Recognition of a halobacterial ArsR family regulator by a nanobody

The target is an ArsR family transcriptional regulator from Halobacteria, or possibly one domain of it.

Target sequence: MNEERDGREIFAILDDDYARAILEATRRQQLSAKALSEECGMSVSTVSRRVNTLLEHDLLVERTHIDPDGHHYSEYEAQLEGVDVKLLETGFDVRVEIREDAADRFTRIWDEMRKR

Starting nanobody (VHH) sequence: QVQLVETGGGLVQPGGSLRLSCTASGFTFDVSDEHWVRQAPGKGLEWLSSITDYSGTISYADSVKGRFTISRDNAKNTLYLQMNSLQPDDTAVYFCARVARIGPGDWKIYWGQGTQVTVSS

Backbone model:
Amino acid sequence: MNEERDGREIFAILDDDYARAILEATRRQQLSAKALSEECGMSVSTVSRRVNTLLEHDLLVERTHIDPDGHHYSEYEAQLEGVDVKLLETGFDVRVEIREDAADRFTRIWDEMRKR
Amino acid sequence: QVQLVETGGGLVQPGGSLRLSCTASGFTFDVSDEHWVRQAPGKGLEWLSSITDYSGTISYADSVKGRFTISRDNAKNTLYLQMNSLQPDDTAVYFCARVARIGPGDWKIYWGQGTQVTVSS
Repeated sequence: MNEERDGREIFAILDDDYARAILEATRRQQLSAKALSEECGMSVSTVSRRVNTLLEHDLLVERTHIDPDGHHYSEYEAQLEGVDVKLLETGFDVRVEIREDAADRFTRIWDEMRKR
Repeated sequence: QVQLVETGGGLVQPGGSLRLSCTASGFTFDVSDEHWVRQAPGKGLEWLSSITDYSGTISYADSVKGRFTISRDNAKNTLYLQMNSLQPDDTAVYFCARVARIGPGDWKIYWGQGTQVTVSS
């Protein structure tokens, strides 16, 4: 799913070393805030702040789990697949590409090709 | 420049096994997903399996889950499909396909020529 976004916000997010570390650590795996804190060497509060920003911009996805004791906890996985930047006559055009399941992508592209 | 070539098809008895190979050349892009699909006589295309470029995440259609195994050898630029417990209704032309990102939100499917698999007594 591709949506046009405010390029200044996307650039600011990706310029943040902590945000990039979180995206890198959760590429193809789900990690809790605690696991991210340990893996990335940052406090849980720092993780939480960046996670919230990334969730707000749809760059992460959150999945809630219930542990054996009944406590709720969340894990996060990166949704960011790529960012495309063009300089147009009207200014910078920034598009964020969100991860798509490979089978769904194949089907979508196949269906699009058949329409013409 | 871009070319996909399937090999390994042939005639096999029910219950038998085949391994298909798909060798790619001329690909210079950094993100692609790889797929196996088939077309049985008189039928449309059926997606069978996918593997993502950089994570190796694998998925299968229910019809082949447990019998077929997709794998990839990046050093040889070759995609494989191990097919076990083959039945007559697995008879089809099998294609490899690669879906590559060619621009923002813009993806293209590259197809092989196909290899015939026939399962018959």

The site takes in a largely hydrophobic helical face between target A102 and M113, strands bearing the acidic E77, E81, D84 and E97, and a basic loop containing R27 and R28. Both chains are numbered sequentially, with no antibody numbering scheme.

All structures and outcomes here come from computed predictions, not from measurements. Each candidate is compared with the parent, the best design so far, and its substitutions are kept only if it becomes the new parent. The first parent is the starting nanobody, which has no reliably modelled position on the target.

1. The P104→F variant, altered in CDR3, is predicted to perform far better against the target than the parent. A defined complex appears, with binder F104 lying against target N2 and the strand segments G82–D84 and R95–E97. A broad aromatic ring plausibly covers this surface as the small proline ring cannot. This candidate becomes the parent.

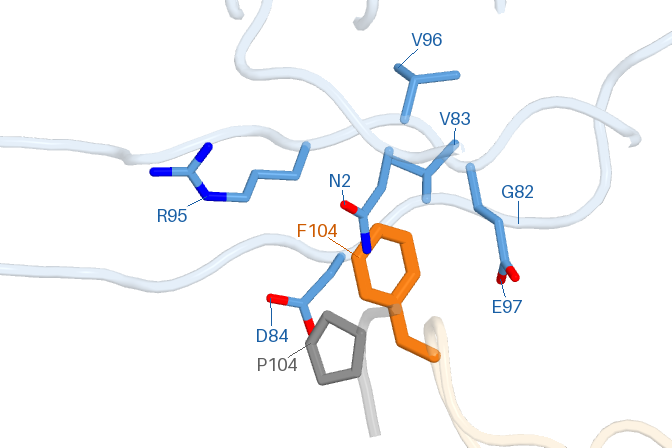
P104→F beside target N2, G82–D84 and R95–E97, with the old side chain in gray, the new one in orange and target residues in blue. Here and below, any dashes link polar atoms that lie close in one sampled model; the discussion ignores those that don't recur across predictions.

2. The CDR2 pair S55→T and T57→R has a strongly favorable effect on predicted binding. Neither old residue holds a steady contact. Now T55 rests against target R28, Q29 and E77, and R57 forms a salt bridge with target E77, although it lies near the like-charged R63. Binder Y54 also gains a hydrogen bond to target E81. The credit cannot be divided, and both substitutions pass into the new parent.

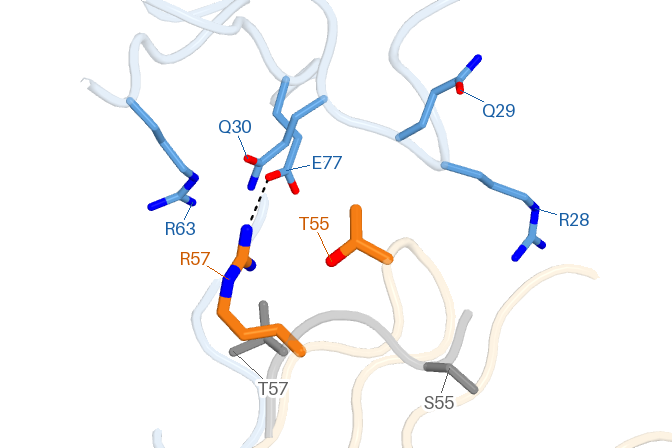
S55→T and T57→R near target R28, Q29, R63 and E77, with the old binder superimposed on the new pose.

3. D30→S in CDR1 with F104→P is computed to be strongly affinity-reducing. The nanobody can no longer be placed with confidence. In the parent, D30 pairs with target R27 and F104 covers the strands. Given candidate 1, losing the aromatic ring is probably explanation enough, though the serine may contribute.

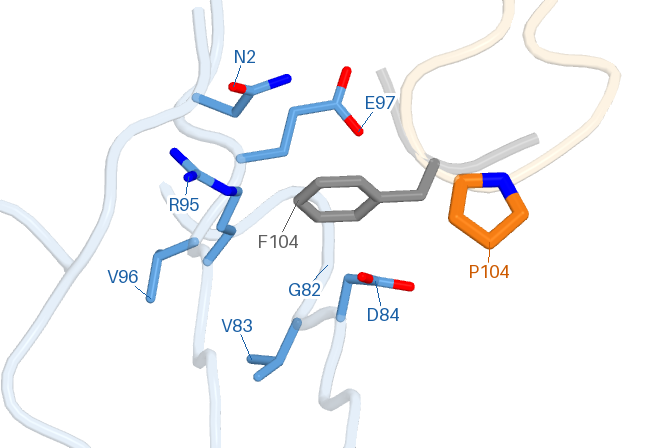
F104→P at target N2, G82–D84 and R95–E97, with the variant superimposed on the parent's pose.

4. V99→L and R101→Y, both in CDR3, give a much looser predicted binder than the parent. L99 keeps the valine's contacts with target R105 and F106 and adds target I109. Y101 trades the arginine's salt bridge with target E97 for hydrogen bonds to D84 and E97, while binder D30 and D53 lose their salt bridges to the basic loop. The added packing may be poor compensation for the lost charge pairs.

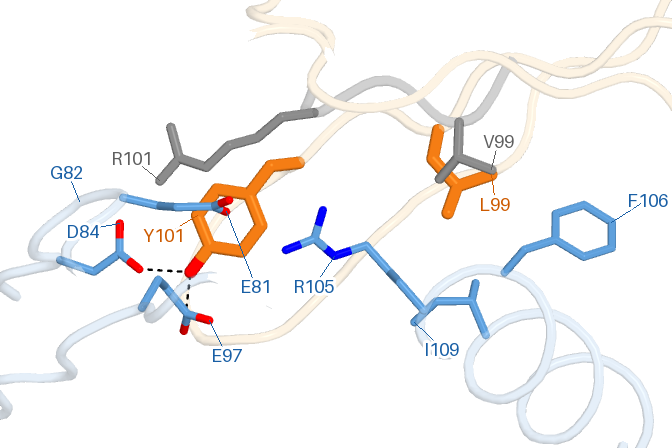
V99→L and R101→Y among target D84, E97, R105, F106 and I109.

5. With D30→F and the CDR3 substitution I109→Y introduced, predicted affinity falls sharply. No dependable complex emerges. The parent's I109 sits against target F106, I109 and W110, where tyrosine may be too bulky or polar, and phenylalanine cannot reproduce the salt bridge from binder D30 to target R27. Either change could be responsible.

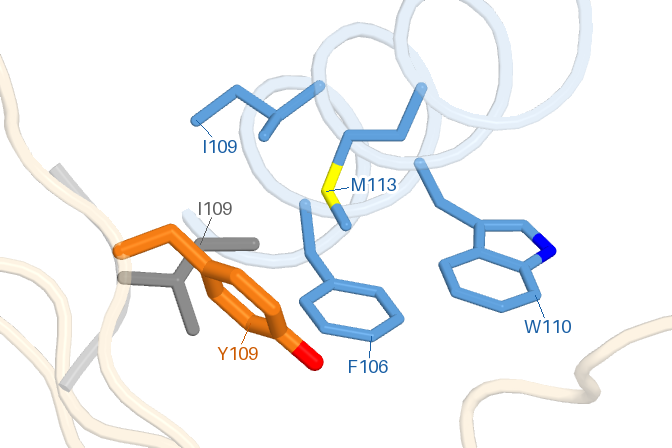
Binder I109→Y beside target F106, I109, W110 and M113.

6. Y54→V with I109→L is likely an improvement in modelled binding. V54 gives up the tyrosine's contacts with target E81 and R99, settling against R27 and R28 with a backbone hydrogen bond to R28. Binder R101 gains a hydrogen bond to the backbone of target E81, perhaps using the vacated room. L109 keeps target F106 and W110 and exchanges target I109 for M113. Although binder D30 and D53 lose salt bridges to the loop, this candidate becomes the parent, with both substitutions carried forward.

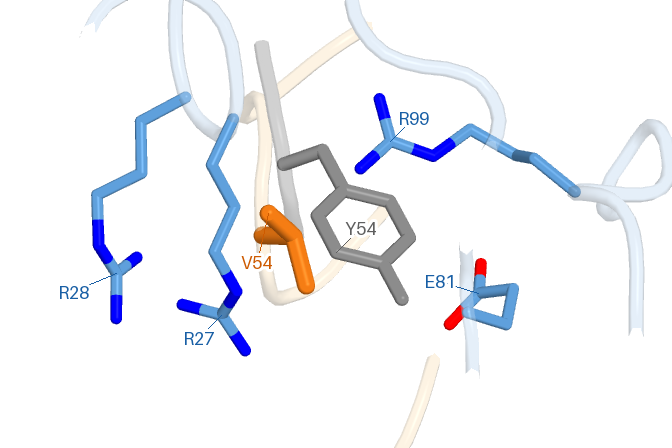
Y54→V among target R27, R28, E81 and R99.

7. The variant bearing R57→Q and V99→L is predicted to perform worse than the parent. Glutamine loses the salt bridge to target E77 and finds no lasting partner. L99 stays against target R105 but exchanges F106 for I109, and binder R101 loses a salt bridge with target E81. Weaker charge pairing is a plausible cause, though the leucine may also matter.

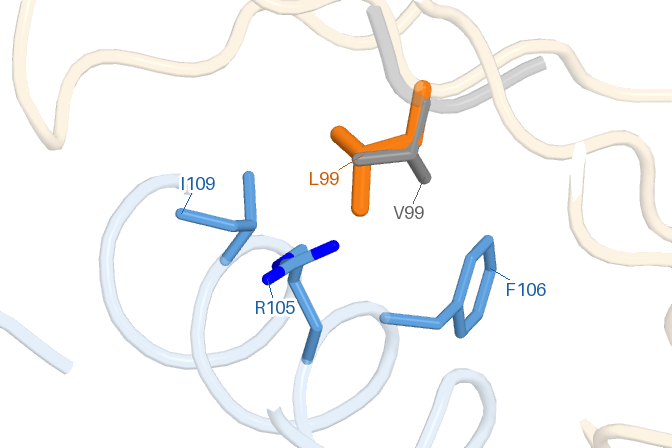
V99→L beside target R105, F106 and I109.

8. R57→F with G103→E in CDR3 has an unfavorable effect on predicted binding. Neither new side chain engages the target steadily, whereas R57 pairs with target E77 and G103 grazes target E97. Binder R101 again loses its bridge to target E81. Removing a positive charge and adding a negative one probably both sit poorly with the acidic strands.

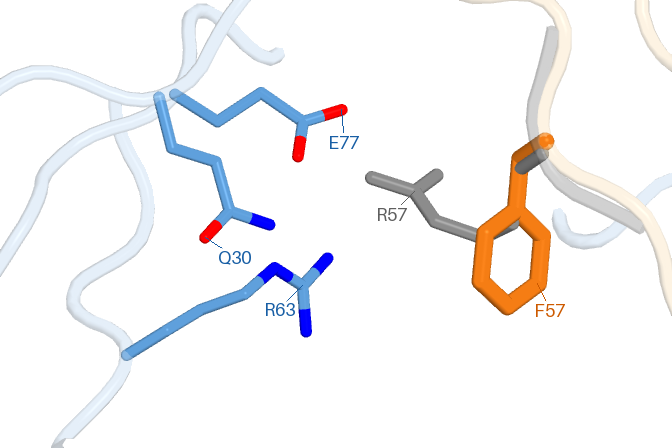
R57→F near target Q30, R63 and E77.

9. R57→A with F104→K is computed to be strongly affinity-reducing. The nanobody shifts: K104 lies against target E56, away from the phenylalanine's strand surface, A57 offers nothing to target E77, and binder V54 leaves the basic loop. A flexible, charged lysine seems a poor stand-in for a flat ring, but its effect cannot be separated from the alanine's.

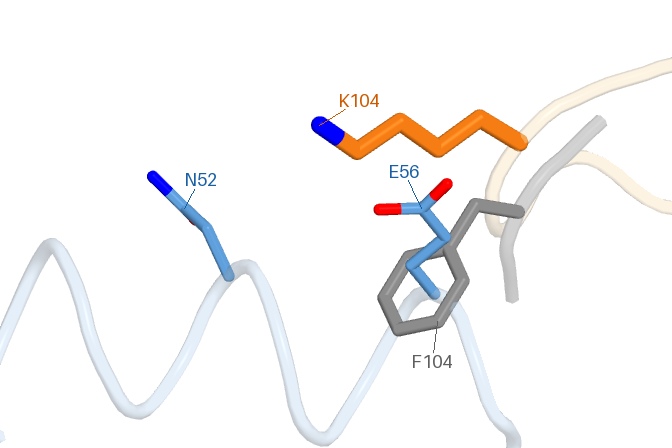
F104→K near target N52 and E56, with the old binder superimposed on the new pose.

10. R57→Y and F104→N yield a design expected to bind much more loosely than the parent. Its placement is too uncertain for new contacts to be read. Presumably tyrosine cannot replace the charge pairing with target E77, and the small, polar asparagine cannot cover the strands.

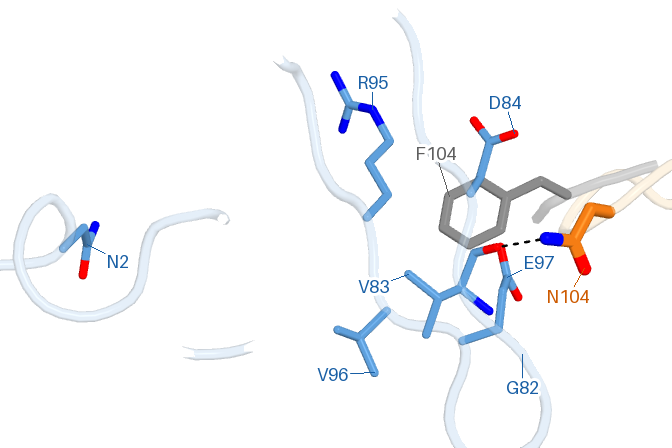
F104→N at target N2, G82–D84 and R95–E97.

11. With F104→Y introduced, predicted affinity falls. Tyrosine touches the same target residues as phenylalanine and adds hydrogen bonds to the backbone of R95–E97. However, binder R101 loses its hydrogen bond and salt bridge to target E81, and binder T55 parts from target R28. Accommodating the hydroxyl may disturb the rest of the interface by more than the new bonds repay.

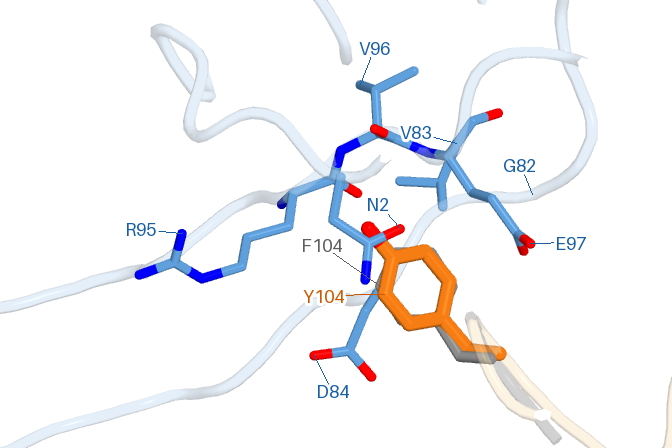
F104→Y at target N2, G82–D84 and R95–E97.

12. G105→A in CDR3 is likely a wash for modelled binding. Alanine preserves the glycine's backbone hydrogen bond to target E97 and adds packing against N2 and E97, while binder R101 comes near the like-charged target R27. The methyl group appears tolerated without net benefit, and the parent keeps its glycine.

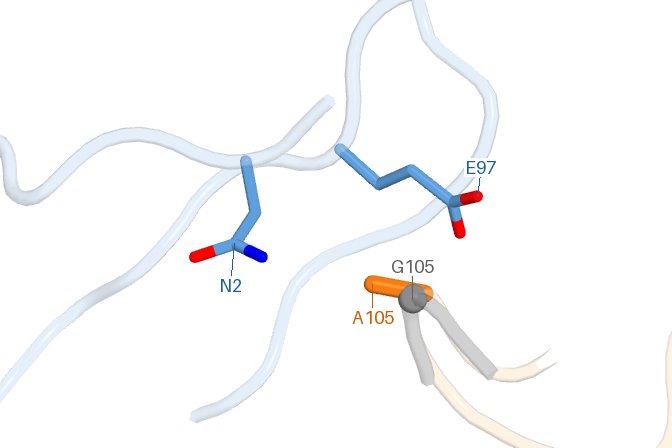
G105→A beside target N2 and E97.

13. The variant with V54→K and V99→F is predicted to perform far worse than the parent. It has no well-defined binding arrangement, so only the parent's contacts offer clues. Lysine would bring a positive charge to target R27 and R28, and phenylalanine may overfill the space that valine occupies against target R105 and F106.

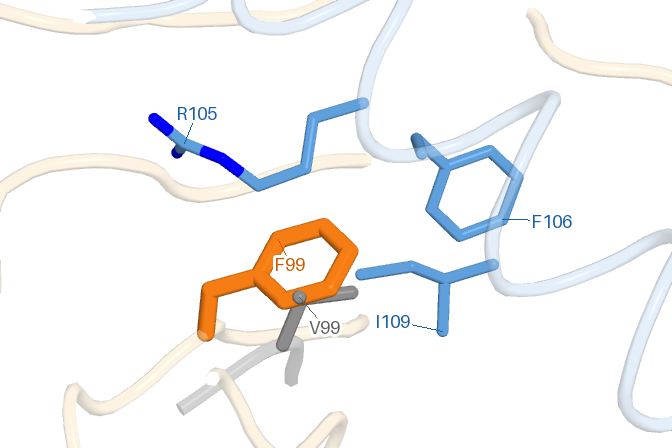
V99→F beside target R105, F106 and I109.

14. T55→Y has a strongly unfavorable effect on predicted binding. Threonine touches only target R28, whereas tyrosine spreads over R27–Q30 and E77 and hydrogen-bonds to the T26 backbone. Binder D30 and D53 regain their salt bridges, but V54 loses its packing on target R27 and its bond to R28, and binder R101 loses its bridge to target E81. The large ring seems to win contacts by displacing more useful ones.

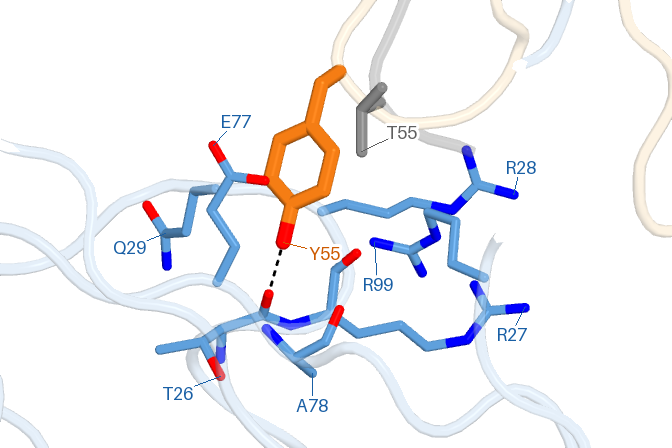
T55→Y among target T26–Q29, E77, A78 and R99.

15. R101→K with F104→K is computed to be strongly affinity-reducing. The nanobody shifts, with K101 pairing with target D58 in place of E81 and E97, and K104 leaving the strands for target E56. The resemblance to candidate 9 points toward the shared K104, so whether lysine alone could serve at position 101 remains open.

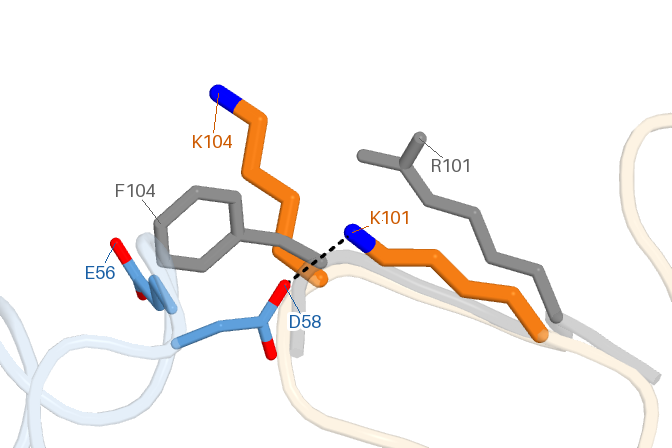
R101→K and F104→K near target E56 and D58, with the old binder superimposed on the new pose.

16. R101→Q alone gives a looser predicted binder than the parent. Arginine bridges to target E81 and E97 and hydrogen-bonds to the E81 backbone, while glutamine makes only a hydrogen bond to E97. This isolated change suggests that the two carboxylates call for positive charge and reach, which a neutral amide does not supply.

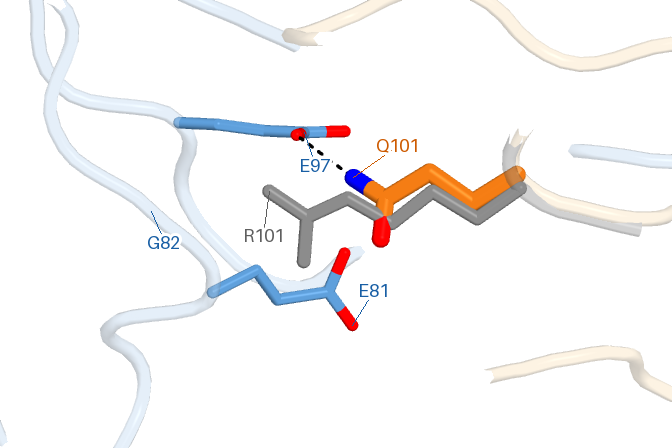
R101→Q beside target E81, G82 and E97.

17. With V54→Y and F104→I introduced, predicted affinity drops steeply. Y54 recovers its contacts with target E81 and R99 at the expense of R28, and I104 only brushes target V83, D84 and E97. A branched aliphatic group apparently cannot lie across the strands as a ring does, although the reversion at position 54 may share the blame.

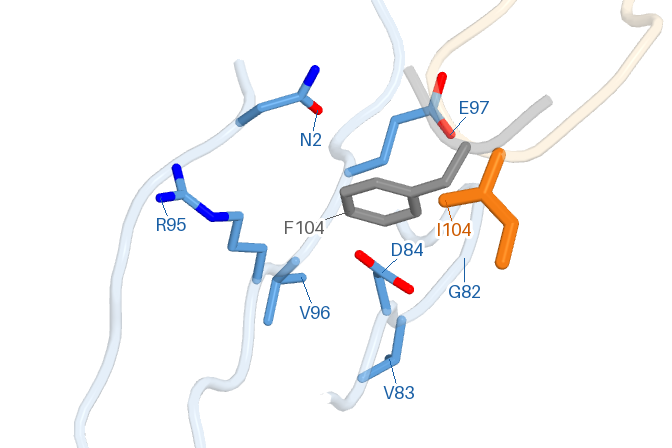
F104→I at target N2, G82–D84 and R95–E97.

18. S50→V in CDR2 with R101→Y is likely a major setback for modelled binding. Valine firms up the serine's glancing contact with target A102. Y101 hydrogen-bonds to target D84 and leans on E97, but the arginine's salt bridges are gone, and binder V54 detaches from the basic loop. Tyrosine at 101, shared with candidate 4, is the likelier cause, though neither candidate isolates it.

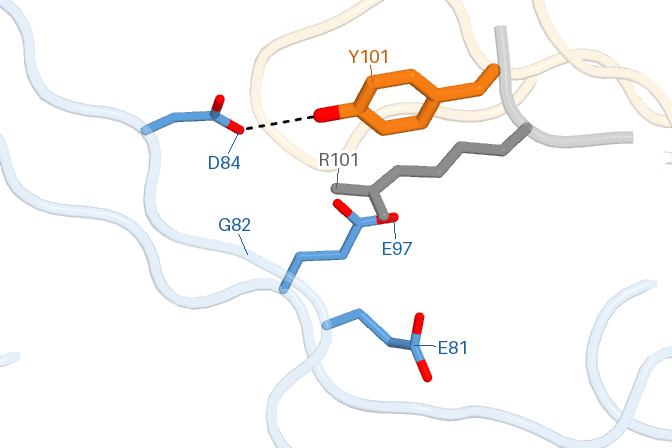
R101→Y among target E81, G82, D84 and E97.

19. The R101→N variant is predicted to perform worse against the target than the parent. Asparagine scarcely reaches target E97 and makes none of the arginine's bonds to E81, and binder T55 loses touch with target R28. As with glutamine, a shorter, neutral side chain seems unable to span the acidic pair.

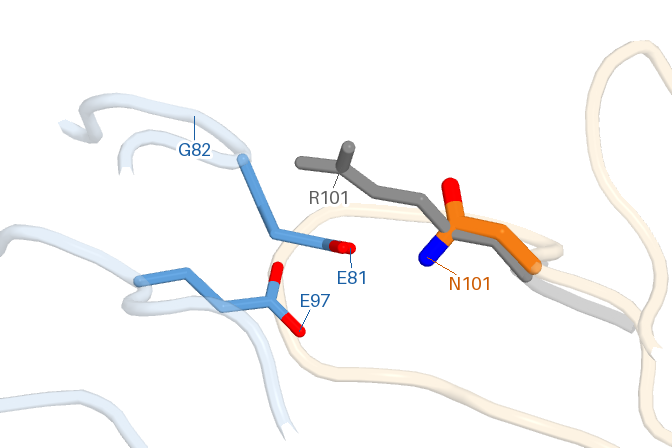
R101→N beside target E81, G82 and E97.

The best design overall is candidate 6, which carries Y54→V, S55→T, T57→R, P104→F and I109→L. Its interface is confidently modelled, and it is predicted to bind far better than the starting nanobody.

Final sequence: QVQLVETGGGLVQPGGSLRLSCTASGFTFDVSDEHWVRQAPGKGLEWLSSITDVTGRISYADSVKGRFTISRDNAKNTLYLQMNSLQPDDTAVYFCARVARIGFGDWKLYWGQGTQVTVSS

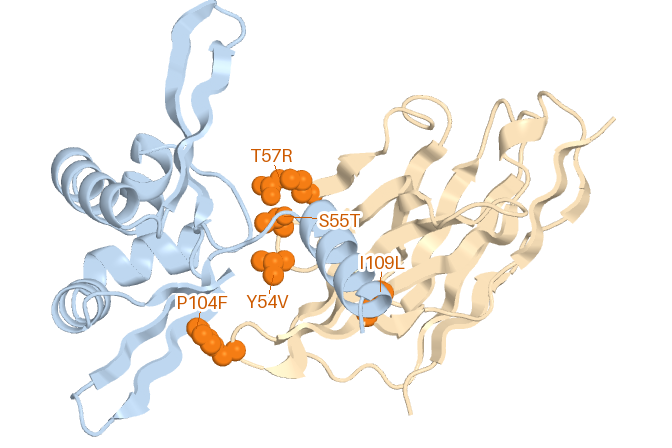
The whole final complex, with the target in pale blue, the binder in pale orange and the side chains that differ from the start as orange spheres.

On the target's strands, the predictions favor phenylalanine at binder position 104, covering target G82–D84 and R95–E97, and arginine at binder position 101, linking target E81 and E97. Single substitutions support both choices. Arginine at binder position 57, opposite target E77, also appears favored, though all the evidence comes from paired changes. At the basic loop, the preference is for compact, uncharged side chains such as binder V54 and T55.

The helical face is met by binder V99 and L109, together with H35 and the framework residues V37, L45, W47 and W111, while binder D33 pairs with target R105. Aliphatic side chains appear to suit binder positions 99 and 109, since candidates with aromatic rings there fare badly, albeit alongside other changes.

The predictions argue against nonaromatic residues or even an added hydroxyl at binder position 104, neutral replacements for either arginine, a bulky ring at 55 and, more tentatively, a positive charge at 54. They also caution against judging a substitution by its own new contacts, which can come at the cost of those that hold the binder to target E81 and the basic loop.